# Reading a nanobody interface with SdhE

The target is the FAD assembly factor SdhE: MIVETSEARLKRMRMRSWRRGTKEMDLILGPWADEMLASLDEATLTLYDALLEENDQDLYLWVSGALPCPEVYAELLTTIAHFARSRHLNVRA

The starting binder is a 115-residue nanobody: QLQLVESGGGLVQAGGSMRLSCAASRNAIFRRMGWHRQAPGKQRELVAKIVSEFILYADSVKGRFTISRDNTKNTVYLQMNSLKVEDTAVYYCAAKERGGRPEYWGQGTQVTVSS

Folding the sequences together gives this model.
């Protein structure tokens, strides 16, 4: 079993938010992670860590609203999508 | 090179049960693993998956199917109960290690539900 410190966890999650397979997903997740990760409670951090393992095609479709997302992610993804739109990113609805 | 091998498929009567298994060819820690299926003439669809500690099911199988892991065998399972003819499909195992590593897919196992 590998034990990860809180600092290492946040650093890994920030890196994974910025290192996506598409520029669109970099710009959706990266800035949100920079702004929000340090303030998230443990339950939300655990949920976001799981979201980071989803593939970019699914994530983009869920954030844009083109495809319904799994209910477990709904509140988190709404927050992420709102943040991206408030930064005037071209995120399809 | 990692390989995923499905087993447990076959013919089953409607209302019956079946358990699929998917074993990895080497020890690995998968952050995401799950089952997809493809019925004749249809697109491949998610059935169930485990992402970290979260379990997700397609609406069509909720309450009937259960995904689980066996820590001692490096194996993921799909228990399918109350099977219906529309569950007939090739079932594929998929798994991904943490980070930017590729997603791996099994060869598929046929499940046929007879009325």
């Amino acid at each position: 079993m590998i034990v990860e410190t809180s600092e290492a966890r946040l650093k890994r999650m920030r890196m994974r938010s910025w290192r996506r397979g598409t520029k669109e997903m970099d710009l959706i997740l990266g800035p949100w992670a920079d702004e929000m990760l340090a303030s998230l409670d443990e339950a939300t951090l655990t949920l976001y860590d799981a979201l980071l393992e989803e593939n970019d095609q699914d994530l983009y479709l869920w954030v844009s609203g083109a495809l319904p997302c799994p209910e477990v992610y709904a509140e988190l993804l709404t927050t992420i999508a709102h943040f991206a739109r408030s930064r005037h990113l071209n995120v399809r609805a | 090179q990692l390989q995923l091998v499905e087993s447990g498929g076959g013919l089953v009567q409607a209302g019956g049960s079946m358990r699929l298994s998917c074993a990895a060819s080497r020890n690995a820690i998968f952050r995401r693993m799950g089952w997809h299926r493809q019925a004749p003439g249809k697109q491949r669809e998610l059935v169930a998956k485990i992402v970290s500690e979260f379990i997700l099911y397609a609406d069509s199988v909720k309450g009937r199917f259960t995904i689980s892991r066996d820590n001692t065998k490096n194996t993921v399972y799909l228990q399918m109960n109350s099977l219906k003819v529309e569950d007939t499909a090739v079932y594929y195992c998929a798994a991904k290690e943490r980070g930017g590593r590729p997603e791996y897919w099994g060869q598929g196992t046929q499940v046929t539900v007879s009325s």

Residues are numbered sequentially along each chain, not by an antibody scheme. All structures and binding effects here are computed, and only experiments could confirm them.

The site is mostly helical. Target T46, L47, A50, P70, V72 and Y73 form a largely nonpolar patch, accompanied by acidic D49, E53 and E54 and basic R12 and R16.

At the start, the binder's CDR2 loop covers the patch, and its K49 pairs with target E54. In CDR1, R31 forms a salt bridge with target D49, and R32 hydrogen-bonds to the backbone of target E53. CDR3 reaches that same glutamate through K96 and G99. Each step tests one mutation against the incumbent, the best design so far.

## CDR2 and the helix around target A50

Step 1. When you put F54V into the binder, predicted affinity for the target holds. Binder F54 lies against target T46, L47, A50 and V72, and the smaller valine keeps only A50 and V72. Elsewhere, target E53 gains contact with binder V51 but loses its bonds to K96 and G99, while binder R31 comes near the like charge of target R12. The contacts do not explain why these losses are tolerated. The incumbent keeps F54.

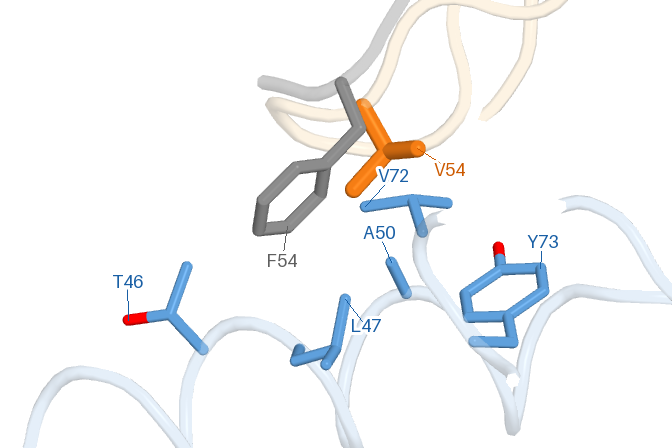
F54V beside target T46, L47, A50 and V72, with the old side chain gray, the new one orange and target residues blue. Each close-up shows one of several predicted models, with close polar atoms joined by dashes; the discussion ignores those that don't recur across predictions.

Step 2. With S52R in place, modelled binding is stronger than for the incumbent. Serine touches only target A50, whereas arginine extends along D49, A50 and E53 and forms a salt bridge with D49. These gains appear to outweigh both its proximity to target R12 and the loss of the bonds from binder K96 and G99 to target E53. S52R is carried forward.

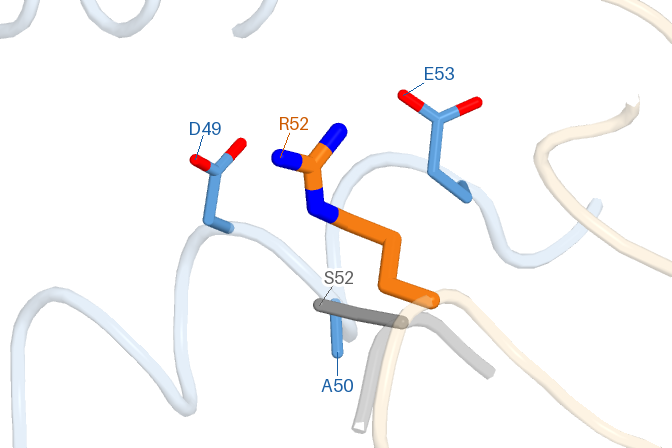
S52R with target D49, A50 and E53.

## Charged and polar contacts across the loops

Step 3. Predicted binding by the G99E variant trails that of the incumbent by a wide margin. Binder G99 only grazes target R16 and E53, and with glutamate there the binder cannot be placed reliably. Added bulk, repulsion from target E53 or reduced backbone freedom could each be responsible. G99 stays.

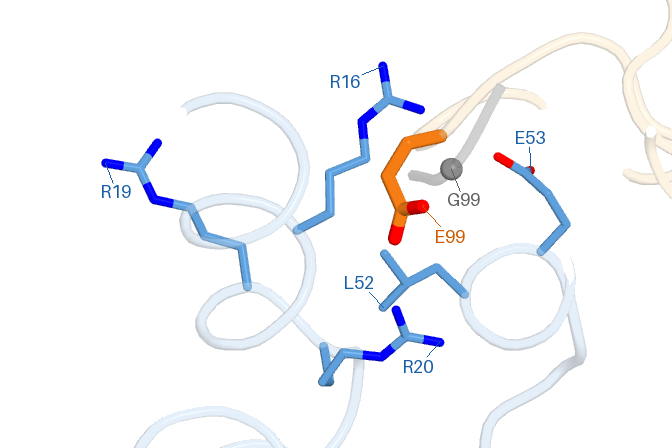
G99E among target R16, R19, R20 and E53.

Step 4. For E53N, computed binding is lower. The binder's own E53, in CDR2, rests against target T46, while asparagine makes no lasting contact, perhaps because it is shorter. Binder R52 gains a salt bridge to target E53, but this apparently does not compensate, and the mutation is dropped.

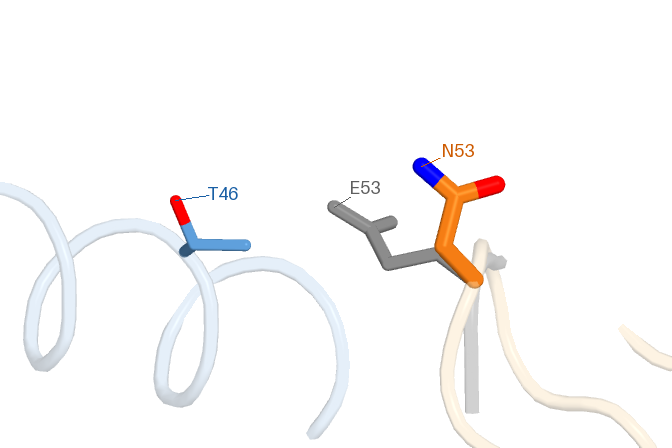
Binder E53N beside target T46.

Step 5. After R52F, the binder is expected to bind far more loosely. Phenylalanine cannot reproduce arginine's salt bridge to target D49, and no dependable arrangement of the complex emerges. A rigid, neutral ring probably suits this acidic surface poorly. R52 remains.

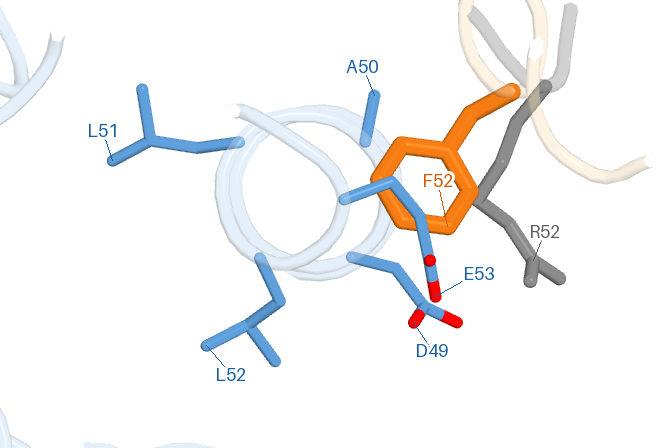
R52F laid onto the incumbent's pose, near target D49, A50 and E53.

Step 6. When you put R98I into the binder, predicted affinity is about unchanged. In the incumbent, this CDR3 arginine sits near the like charge of target R16. Isoleucine removes that pairing but finds no steady contact of its own, which suggests that neither side chain contributes much. The incumbent keeps R98.

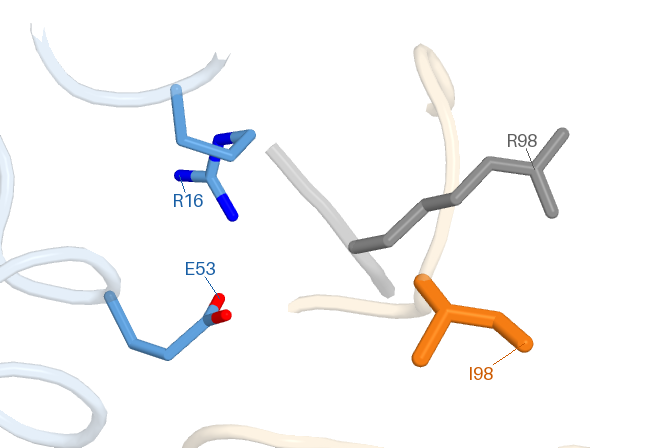
R98I with target R16 and E53.

Step 7. With R31M in place, modelled binding is much weaker than for the incumbent. By now binder R31 simply lies against target E53, and it is R52 that pairs with target D49. Methionine keeps a long side chain without the charge, yet leaves the binding geometry uncertain. That modest original contact hardly explains so large a drop. R31M is set aside.

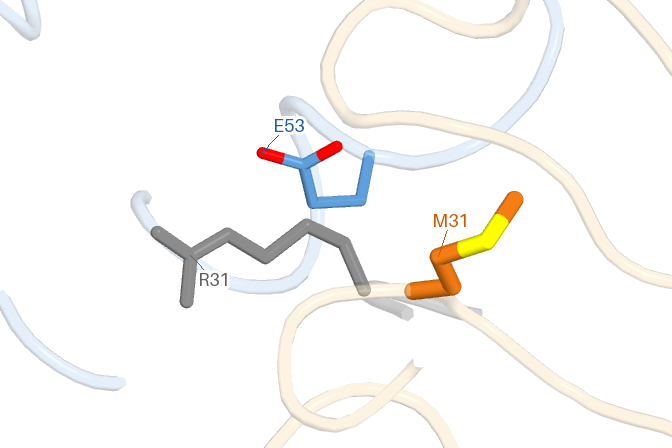
R31M overlaid on the incumbent's pose, beside target E53.

Step 8. Computed binding by the G99A variant falls behind that of the incumbent. Alanine presses against target R16, which glycine only brushes, so more contact need not mean a better design. Since both alanine and glutamate fare worse here, the loop may need glycine's small size or its access to unusual backbone angles. G99 is retained.

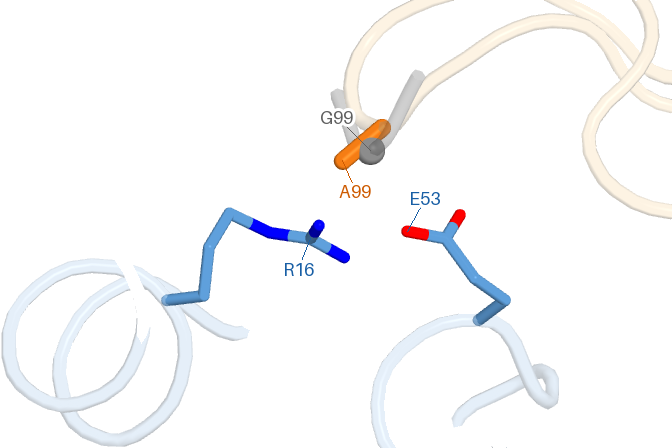
G99A with target R16 and E53.

## The nonpolar patch under CDR2

Step 9. For V51Y, predicted binding is far lower. Binder V51 sits against target A50, and the tyrosine variant has no well-defined position on the target. A plausible reading is that the space accommodates a compact side chain but not a large ring. V51 stays.

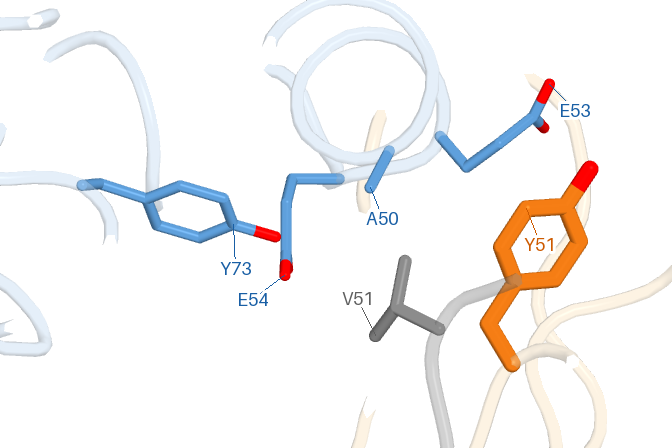
V51Y laid onto the incumbent's pose, among target A50, E53, E54 and Y73.

Step 10. After F54L, the binder is expected to bind more loosely. Leucine keeps target A50 and V72 and adds Y73, but gives up T46 and L47. Binder R52 also gains a salt bridge to target E53. The lost packing may matter, although valine loses the same contacts without penalty in the starting design. F54L is not kept.

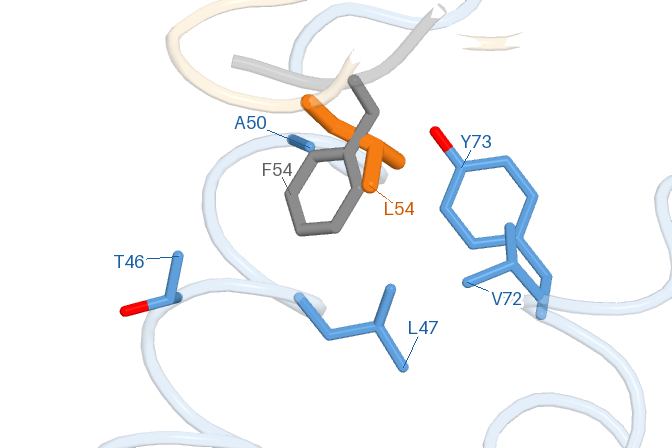
F54L with target T46, L47, A50, V72 and Y73.

Step 11. When you put F54M into the binder, predicted affinity falls sharply. Phenylalanine spans the patch from target T46 to V72, whereas methionine yields no trustworthy complex. Valine, leucine and methionine are all nonpolar yet fare differently, so shape probably matters as well as hydrophobicity. The comparison is imperfect, because only the valine variant lacks S52R. F54 remains.

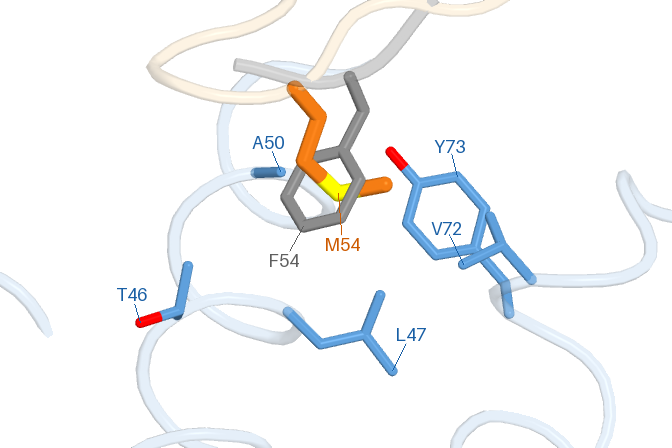
F54M overlaid on the incumbent's pose, near target T46, L47, A50 and V72.

## CDR1 and CDR2, from target E53 to Y73

Step 12. With R31Y in place, modelled binding is much weaker than for the incumbent. Arginine lies along target E53, but with tyrosine the placement is too uncertain to assign contacts. An aromatic ring seems no more suitable here than methionine, and the incumbent is unchanged.

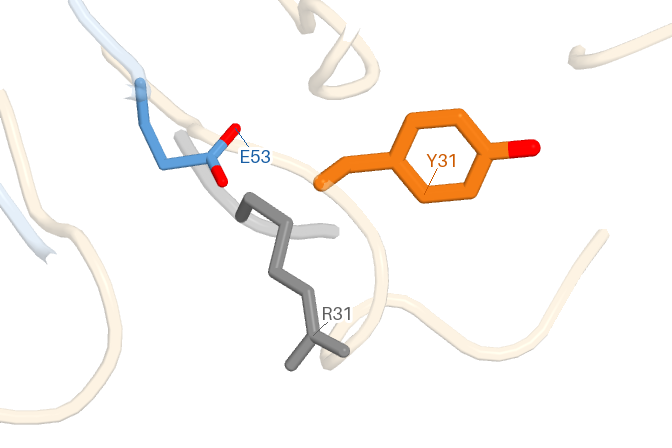
R31Y laid onto the incumbent's pose, beside target E53.

Step 13. Predicted binding by the L56I variant surpasses that of the incumbent. Binder L56 contacts target P70 and V72, and isoleucine keeps both while also reaching Y73. The two side chains are isomers, so the gain probably comes from shape: branching closer to the backbone redistributes the same nonpolar bulk over the patch. L56I is carried forward, making the incumbent S52R+L56I.

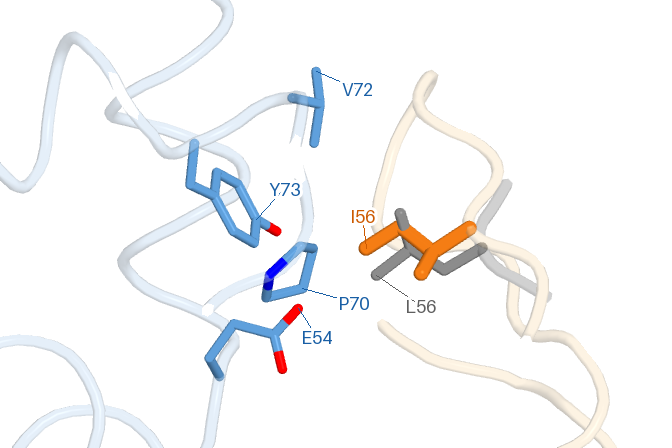
L56I with target P70, V72 and Y73.

Step 14. For V51M, computed binding is far lower. Valine's contact with target A50 gives way to a complex that cannot be modelled with confidence. Flexible methionine and rigid tyrosine both do badly here, which supports the idea of limited room. V51 is retained.

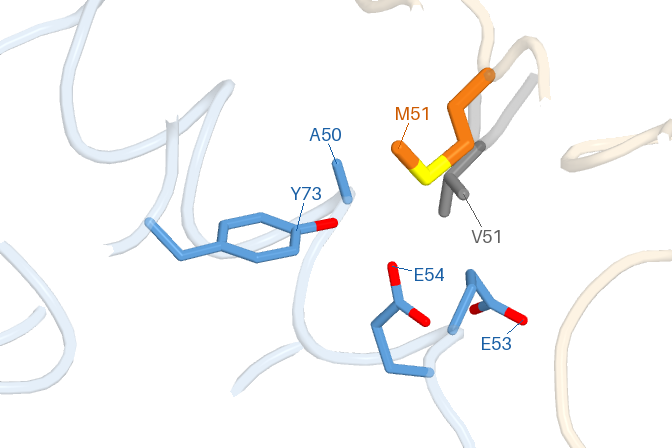
V51M among target A50, E53, E54 and Y73.

Step 15. After R52Y, the binder is expected to bind much more loosely. Tyrosine offers a hydroxyl but no positive charge for target D49, and, as with phenylalanine, no reliable binding mode appears. Both results suggest that this position depends on arginine's charge, its flexible reach or both. R52 stays.

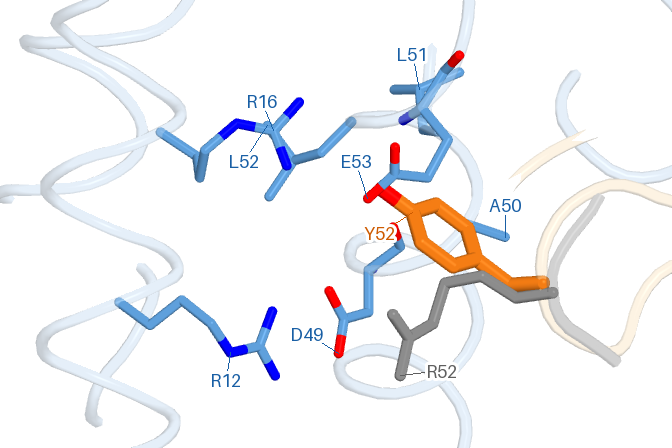
R52Y overlaid on the incumbent's pose, near target R12, D49, A50 and E53.

Step 16. When you put R31G into the binder, predicted affinity rises greatly. Glycine scarcely reaches target E53, against which arginine rests, and the new contacts appear elsewhere. Binder K96 settles against target E53 and regains its salt bridge, while binder V51 now also meets target E54.

Losing the positive charge is unlikely to be the whole reason, because methionine and tyrosine lose it too. More plausibly, removing the side chain or freeing the backbone lets the neighboring loops seat better. Poor results with large replacements can therefore say little about a small one. R31G is carried forward.

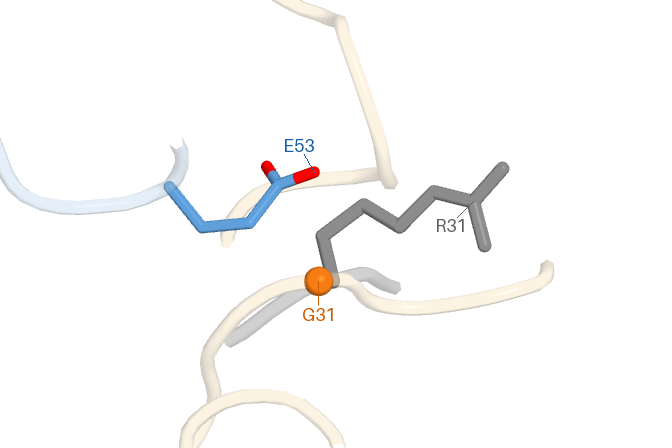
R31G beside target E53.

## The interface as a whole

The best design in the series is R31G+S52R+L56I. Its interface is modelled with confidence, and its predicted binding is far better than that of the start.

Its sequence is: QLQLVESGGGLVQAGGSMRLSCAASRNAIFGRMGWHRQAPGKQRELVAKIVREFIIYADSVKGRFTISRDNTKNTVYLQMNSLKVEDTAVYYCAAKERGGRPEYWGQGTQVTVSS

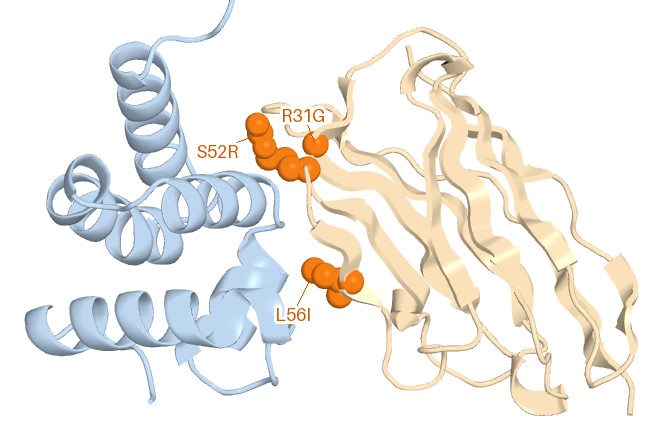
The final complex, with SdhE pale blue, the binder pale orange and the mutated positions of R31G+S52R+L56I as orange spheres.

The predictions favor a binder that meets the target's acidic residues with positive side chains. Binder R52 pairs with target D49, binder K49 with target E54, and binder K96 with target E53. Target E53 is also held by hydrogen bonds from binder R32 and the backbone of G99. The roles of R32, K49 and K96 rest on modelled contacts alone, since no step mutates them.

On the nonpolar patch, the predictions favor particular shapes in CDR2: compact valine at 51, phenylalanine at 54 and isoleucine at 56. Valine at 54 is tolerated in the starting design. Glutamate is preferred to asparagine at binder 53, although it has no steady contact in the final complex, and binder 98 accepts either arginine or isoleucine.

At binder positions 31 and 99, glycine is the best of the residues tried. The changes to avoid, by these predictions, are methionine or tyrosine at 31 or 51, an aromatic ring at 52, leucine or methionine at 54, and even a small side chain at 99.